The target here is a STAS/SEC14 domain-containing protein from Sphingobium phenoxybenzoativorans, and the sequence shown may be only one domain of it.

Target sequence: MTWKFSVDWDPDQLLIMVRCQGLWTMQDTEDFEAGVLNLLDLYQIKRFDMMVDLGLGLTQTAEVAARLMAVDEQFMKRGLRRRAAYSQSAMVRAQVTRLISGKEESRIFPEEETARQWLLAMRRSGVAPAELAHP

The binder is a 79-residue minibinder, very rich in arginine and so strongly positive.

Starting design: MPPASVRRLLRRARRRRIEIELGNIRFVFDPDGRAYPRLLALLARSRRGSRSRRGRRRSTRERIRRAILRAVRAYLRAA

In silico complex, binder last:
Amino acid sequence: MTWKFSVDWDPDQLLIMVRCQGLWTMQDTEDFEAGVLNLLDLYQIKRFDMMVDLGLGLTQTAEVAARLMAVDEQFMKRGLRRRAAYSQSAMVRAQVTRLISGKEESRIFPEEETARQWLLAMRRSGVAPAELAHP
Amino acid sequence: MPPASVRRLLRRARRRRIEIELGNIRFVFDPDGRAYPRLLALLARSRRGSRSRRGRRRSTRERIRRAILRAVRAYLRAA
């Protein structure tokens, strides 16, 4: 009944925005992977960043957390450059910190804006819009 | 293959965000112009029956792909 995640593609920012809700089953996790991979195929996305809103998420089981790390490796193979997650929950952030330990391309933040600023700061090359440079 | 009037309609529709609920998934995208011809091609391919292997169960990726394409098709018909 209640959705467990949403996926939103922003082609101007080359950004996939993910929002997560609640405790996931292994099926939810597999559906998430399939959803993102289908989005990549549909739009022929070759290179992208990801933001992950964990504000309505819970700490996941060890099994789901491990599966999500394998999913992340699949996304890296498909062109994921950097992933910035955020949550106001210190418990969620602690789980994520342990999971991403030693991965330079992933970070966890307390707030959306700091996550967004980190991704923008890390954006060095690639497509620069020909539009006016002032946001 | 689509007539020019259909292509113009699809181009106008591409300027709007599409929210699609698929069971426990909310899929949100703002399709660009390159996606619509691919969507049509994928819809045509899925109508042929995409199961190619005898006895093999449909993978999660294929199940989700078909659900997304079905929802996009329904959205485009309503537009």

How does it sit on the target? At the outset there is no answer worth trusting: the model can't settle on a placement, so no starting contact can be described. Both structures and outcomes in this thread are computed, not measured. Whether any of these designs really binds is unknown.

Each round makes one or more edits to the template, meaning the best design so far. If the modelled interface improves, the edited design becomes the new template; otherwise the template stays as it was.

## Round 1: A35L

A35L, on the binder's helix 2, leaves the modelled interface about where it was, so the starting design remains the template. The edit swaps a small nonpolar side chain for a larger one, which could in principle cover more greasy surface. But neither version has a dependable predicted placement, so there are no contacts to compare and nothing to explain the result with.

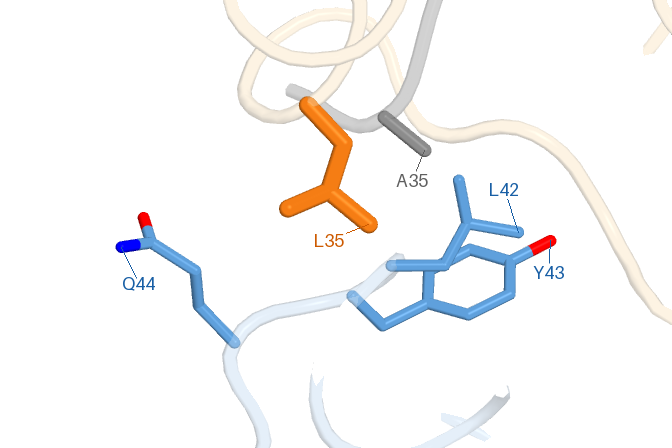
A35L in close-up, with the old side chain in gray, the new one in orange and the target's Leu42, Tyr43 and Gln44 in blue. Throughout, dashed lines are the polar contacts of just the one model drawn; some don't hold up in repeat predictions, and the text doesn't count them.

## Round 2: F29I/A35L/R65A

With F29I (strand 2), A35L (helix 2) and R65A (helix 3) made together, the modelled interface improves, and all three edits are carried forward. The binder now has a predicted placement. Its Leu35 rests against the target's Leu42 and Tyr43, Ile29 lightly meets the target's Leu39 and Tyr43, and Ala65 just reaches the target's Asn38. Nonpolar side chains probably suit the greasy part of this patch. A35L made no difference by itself in the previous round, so the gain depends on at least one of its partners, but nothing here says which.

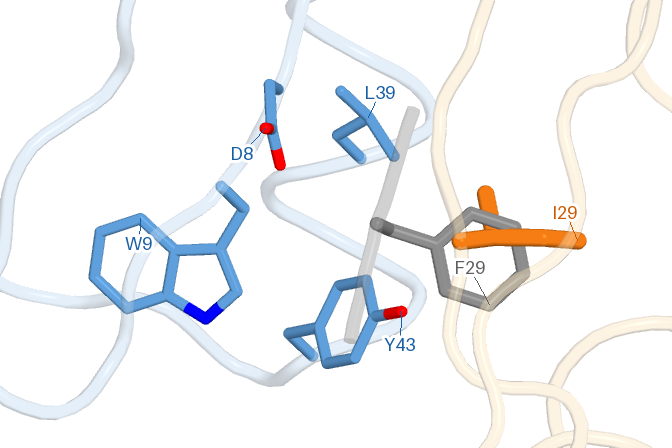
F29I in close-up, with the target's Asp8, Trp9, Leu39 and Tyr43.

## Round 3: R26W/F27T/R45G

This round combines R26W and F27T on strand 2 with R45G on helix 2, and the modelled interface deteriorates badly. The template stands. In it, the binder's Arg26 lies against the target's Trp3 and Ser6 while its backbone hydrogen-bonds with the backbones of Phe5 and Val7. The binder's Phe27 fills in against the target's Val7, Gly35 and Leu39, and Arg45 only grazes Asp41. With the edits, the predicted placement is lost altogether. Threonine is smaller and more polar than phenylalanine, so F27T may well contribute, but the three edits can't be separated.

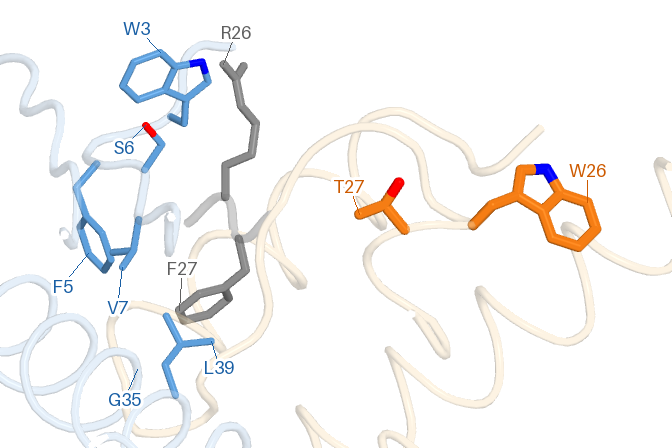
R26W and F27T, laid onto the earlier design's pose, with the target's Trp3, Phe5, Ser6, Val7, Gly35 and Leu39.

## Round 4: I25A

I25A, at the start of strand 2, leaves the modelled interface essentially unchanged, and the template keeps Ile25. That isoleucine touches the target's Phe5 and Asp31. Alanine holds on to Phe5 but no longer meets Asp31, presumably because it is shorter. Elsewhere, the binder's Phe27 picks up a contact with the target's Phe5, while the binder's Leu42 loses one with Asp41. This position seems to tolerate a smaller nonpolar side chain.

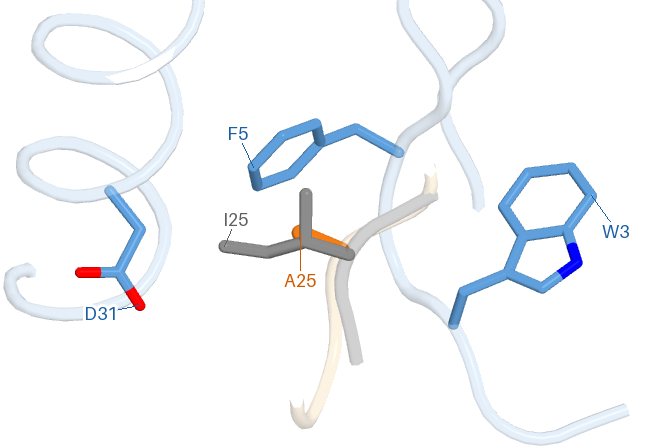
I25A in close-up, with the target's Trp3, Phe5 and Asp31.

## Round 5: L42R

L42R, on helix 2, makes the modelled interface deteriorate by a large margin, so Leu42 stays in the template. Note that both proteins have a leucine numbered 42. The binder's sits against the target's Asn38, Asp41 and Leu42. Once it becomes arginine, no reliable placement remains. A likely reason is that a charged side chain is a poor replacement for a greasy one beside the target's own leucine, even with an acidic residue close by.

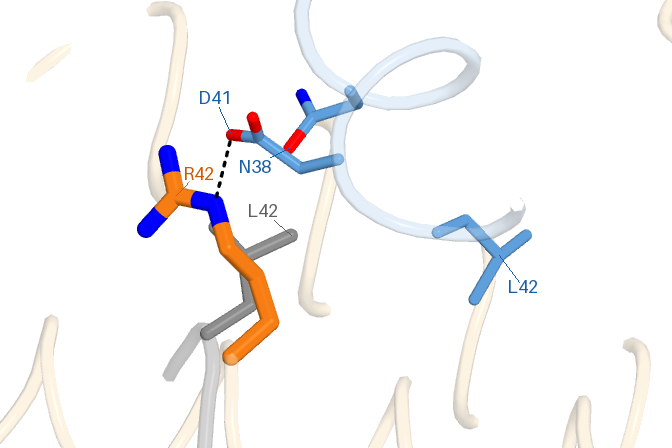
L42R in close-up, with the target's Asn38, Asp41 and Leu42.

## Round 6: R12Y/F27E/L35N

R12Y on helix 1, F27E on strand 2 and L35N on helix 2 go in together, and the modelled interface becomes far worse. None of them is kept. The binder's Arg12 has no lasting contact with the target to lose. The other two do: Phe27 lies against the target's Val7, Gly35 and Leu39, and Leu35 against Leu42 and Tyr43. The edited binder has no dependable placement. Putting a charged and a polar side chain where two nonpolar ones were is the probable trouble, though the round can't divide the blame.

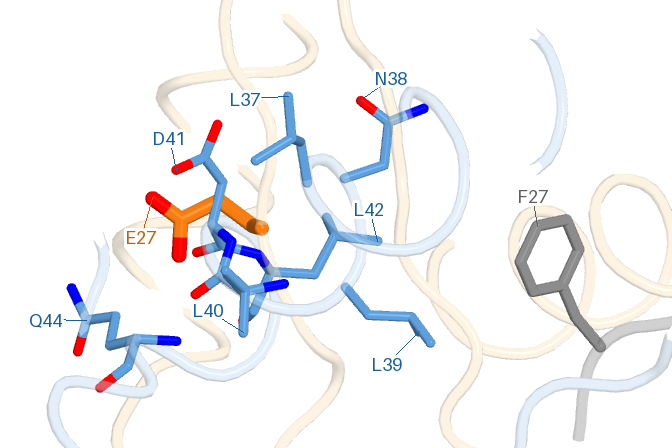
F27E, laid onto the earlier design's pose, with the target's Leu37, Asn38, Leu39, Leu40, Asp41, Leu42 and Gln44.

## Round 7: S46M

S46M, towards the end of helix 2, improves the modelled interface and joins the template. The binder's Ser46 has no steady contact with the target, whereas Met46 makes a light one with Asn38, perhaps simply because it is longer. The other changes don't look helpful. The binder's Asn24 loses a hydrogen bond to the target's Asp28, the binder's Leu42 lets go of Asn38, and the binder's Arg61 now lies near the target's Arg78, which has the same charge. The contacts alone don't really account for the gain.

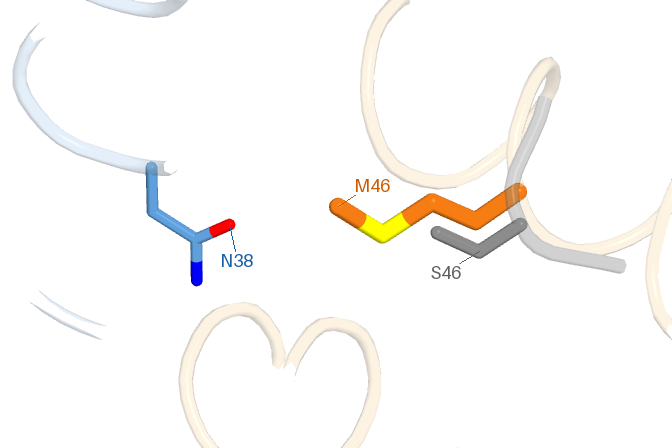
S46M in close-up, with the target's Asn38.

## Round 8: V28I

V28I, in the middle of strand 2, produces no real change in the modelled interface, and the template keeps valine. Both side chains rest against the target's Asp8, and in both versions the backbone at this position hydrogen-bonds with the backbone of the target's Val7. Isoleucine is only slightly larger and just as nonpolar, so a flat result is unsurprising.

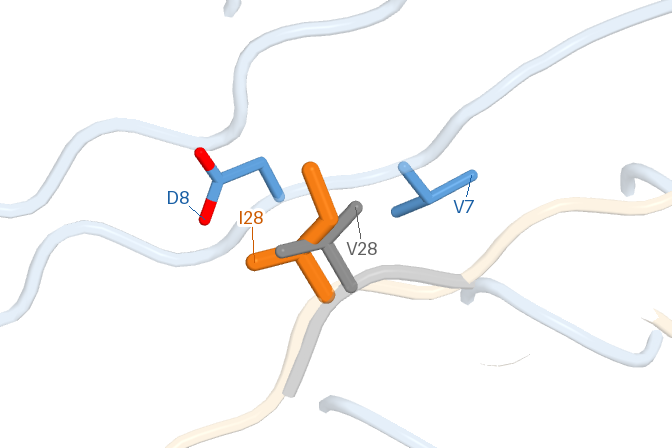
V28I in close-up, with the target's Val7 and Asp8.

## Round 9: D30P

D30P, in the loop just after strand 2, improves the modelled interface by a wide margin and becomes part of the template. Asp30 makes a single contact, a hydrogen bond from its backbone to the target's Tyr43. Pro30 keeps that bond and adds side-chain contact with the target's Trp9, Pro11 and Tyr43. A nonpolar ring probably suits two aromatic residues and a proline better than a charged side chain does.

Neighbouring contacts fill in as well. The binder's Asn24 and Val28 gain backbone-to-backbone hydrogen bonds with the target's Phe5 and Trp9 respectively, and Leu35 regains its contact with Tyr43.

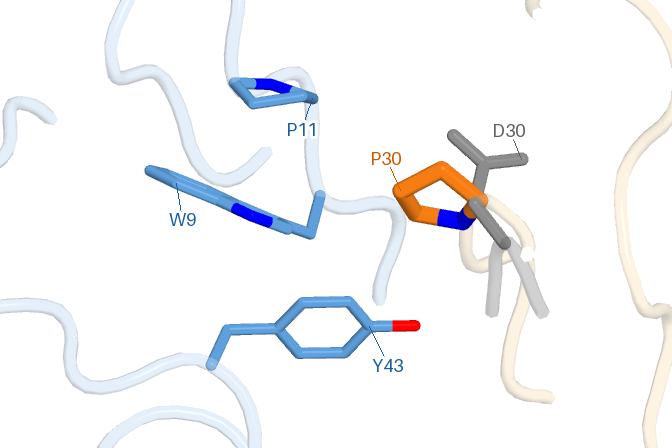
D30P in close-up, with the target's Trp9, Pro11 and Tyr43.

## Round 10: V28I

V28I gets a second try, now on the template with Pro30, and again the modelled interface stays level. Valine remains. The backbone at this position now bonds with both Val7 and Trp9 of the target, and it does so with either side chain. Contact with the target's Asp8 is also kept. One thing is new: the binder's Arg15 forms a salt bridge with the target's Asp12, but this doesn't shift the overall result.

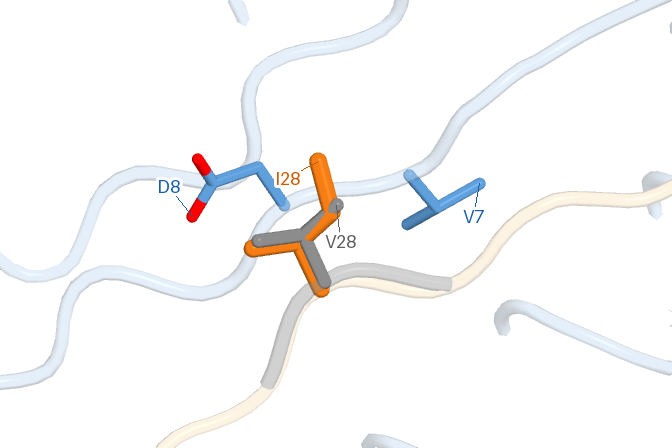
V28I on the Pro30 template in close-up, with the target's Val7 and Asp8.

## Round 11: L39I

L39I, on helix 2, makes the modelled interface deteriorate, so the template keeps Leu39. Both the leucine and the isoleucine lie against the target's Leu42, and no other contact is recorded as changing. The two side chains have the same size and the same greasy character, differing only in where they branch. Shape may therefore matter here, but the contacts don't show how.

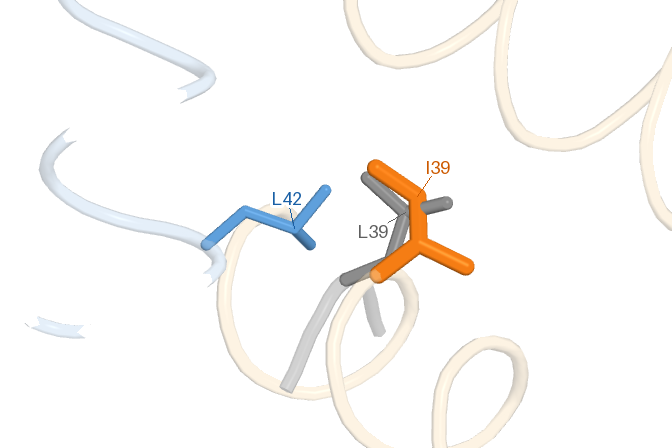
L39I in close-up, with the target's Leu42.

## Round 12: L42R

L42R returns on the stronger template, and the modelled interface deteriorates once more, this time plainly rather than drastically. Leu42 stays. The binder keeps its placement here, and Arg42 still touches the target's Asp41 and Leu42, even adding a salt bridge with Asp41. The binder's Ile64 gains contact with Ala34 and Gly35, and the like-charge closeness between the binder's Arg61 and the target's Arg78 goes away.

On paper that looks like a good trade, yet the prediction disagrees. As before, the likeliest reason is that a charged side chain can't replace a greasy one next to the target's leucine.

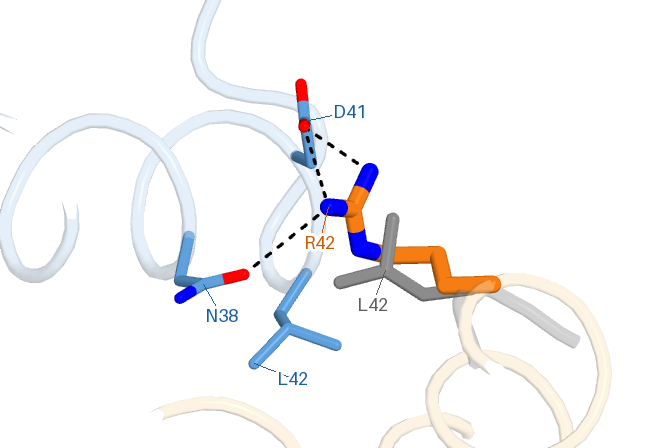
L42R on the later template in close-up, with the target's Asn38, Asp41 and Leu42.

## Round 13: A65Q

A65Q, on helix 3, makes the modelled interface far worse, and Ala65 is retained. The alanine only skims the target's Asn38. Glutamine makes fuller contact with that same residue, and the binder's Ile64 gains contact with the target's Ala34. So there is more contact but a much poorer prediction. Glutamine's extra bulk may be hard to fit where alanine sits so lightly, but the contacts don't prove it.

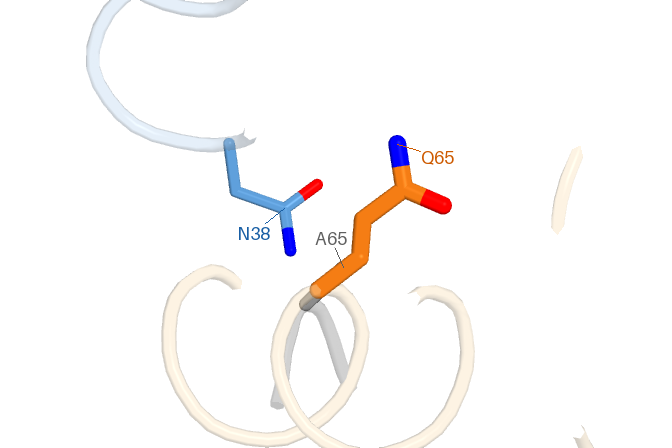
A65Q in close-up, with the target's Asn38.

## Round 14: R61I

R61I, also on helix 3, causes a large deterioration in the modelled interface, and the template holds on to Arg61. This arginine is busy. It lies along the target's Ala34, Leu37 and Asn38, its side chain hydrogen-bonds to Asn38 and to the backbone of Leu37, and it forms a salt bridge with Asp41. Its own backbone also bonds to Asn38.

Isoleucine keeps only the backbone bond and the contact with Ala34. It does escape the nearby like charge of the target's Arg78, but that is small compensation. A nonpolar side chain can't supply the lost polar and charged contacts, which probably explains the drop.

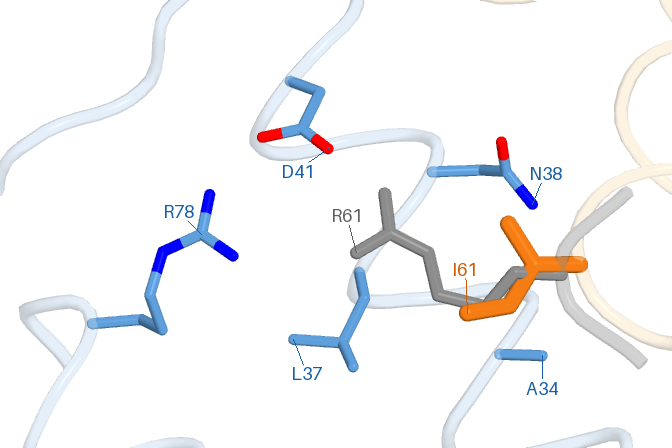
R61I in close-up, with the target's Ala34, Leu37, Asn38, Asp41 and Arg78.

## Round 15: P30N

P30N puts a polar side chain into the loop position edited in round 9, and the modelled interface deteriorates sharply. Pro30 stays. Asn30 still makes the backbone hydrogen bond to the target's Tyr43, but all side-chain contact with Trp9, Pro11 and Tyr43 disappears. Two bonds to the backbone of the target's Trp9 go too, one from the binder's Arg17 side chain and one from Val28's backbone. As with aspartate, a polar side chain seems a weak partner for this aromatic, proline-lined spot.

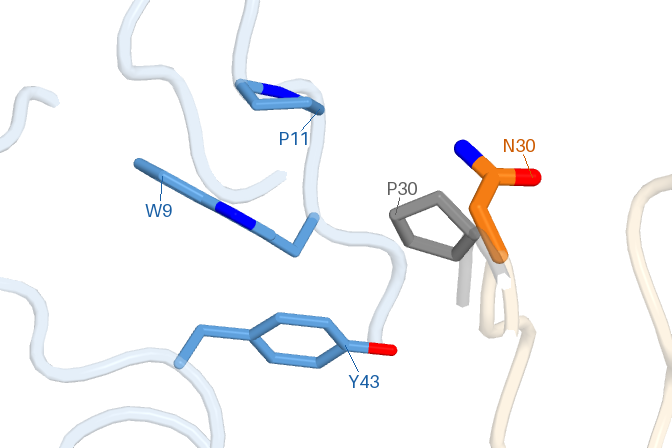
P30N in close-up, with the target's Trp9, Pro11 and Tyr43.

## Round 16: N24Y

N24Y, in the loop leading into strand 2, makes the modelled interface worse, so Asn24 remains. The asparagine lies against the target's Lys4, shares backbone hydrogen bonds with Lys4 and Phe5, and bonds to Asp28. Tyrosine keeps both contacts with Lys4 but loses the bonds to Phe5 and Asp28.

There are losses further away too: the binder's Leu35 no longer touches the target's Leu42 and Tyr43, and the binder's Arg38 drops its bond to Gln44. Tyrosine's much larger side chain may disturb the fit at this position.

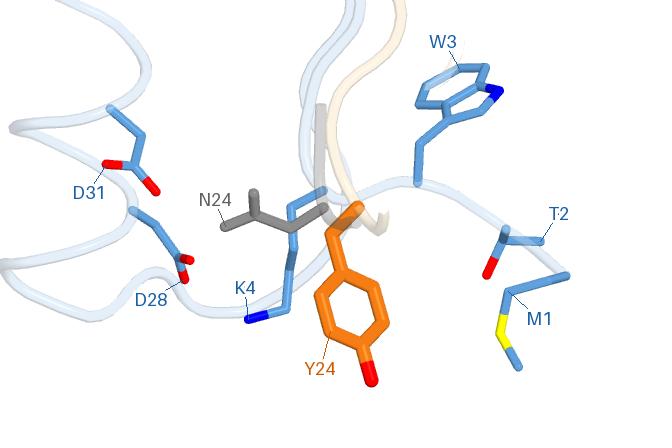
N24Y in close-up, with the target's Met1, Thr2, Trp3, Lys4, Asp28 and Asp31.

## Round 17: R26D

R26D, on strand 2, makes the modelled interface deteriorate heavily, and Arg26 is kept. The backbone hydrogen bonds with the target's Phe5 and Val7 survive, as does contact with Ser6. What goes is the contact with the target's Trp3. Aspartate is shorter than arginine and carries the opposite charge, so it probably can't do the same job alongside that tryptophan.

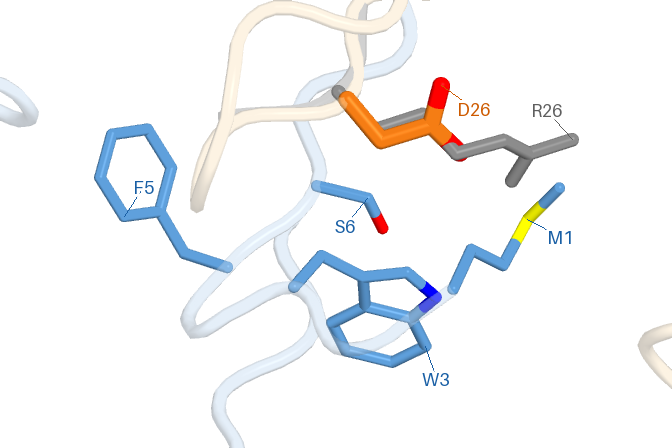
R26D in close-up, with the target's Met1, Trp3, Phe5 and Ser6.

## Where it ends up

The best design overall is the one from round 9, which carries F29I/D30P/A35L/S46M/R65A relative to the start. Its modelled interface is far better than the starting design's, and its predicted placement is now a confident one.

Final design: MPPASVRRLLRRARRRRIEIELGNIRFVIPPDGRLYPRLLALLARMRRGSRSRRGRRRSTRERIARAILRAVRAYLRAA

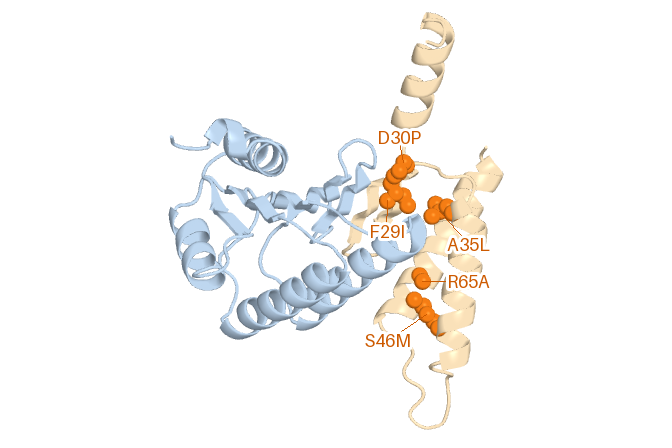
The whole final complex, with the target in pale blue, the binder in pale orange and the side chains that differ from the start as orange spheres.

## What this target wants from a binder

The predictions favor a binder that lays a strand along the target's Phe5 to Trp9 stretch and sets two helices against its helical surface around Ala34 to Tyr43.

On the strand, position 26 wants arginine beside Trp3; aspartate is much worse there even with the backbone bonds intact. Position 28 accepts valine or isoleucine equally, and position 25 tolerates alanine. Phe27 looks worth keeping, though it was only ever changed alongside other residues. In the loops, position 30 wants nonpolar proline against Trp9, Pro11 and Tyr43, not aspartate or asparagine, and position 24 prefers asparagine to bulky tyrosine.

On helix 2, keep leucine at 39 and 42. Arginine at 42 fails on two different templates, even when it gains a salt bridge. Leucine at 35 fits the greasy patch by Leu42 and Tyr43, but its own share of the gain is unproven. Methionine at 46 helps for reasons the contacts leave unclear. On helix 3, position 61 needs arginine for Leu37, Asn38 and Asp41, while position 65 favors small alanine over glutamine.

The broader lesson is to match greasy with greasy, to keep charge where it has a definite partner, and not to assume that an extra contact or salt bridge means a better predicted interface.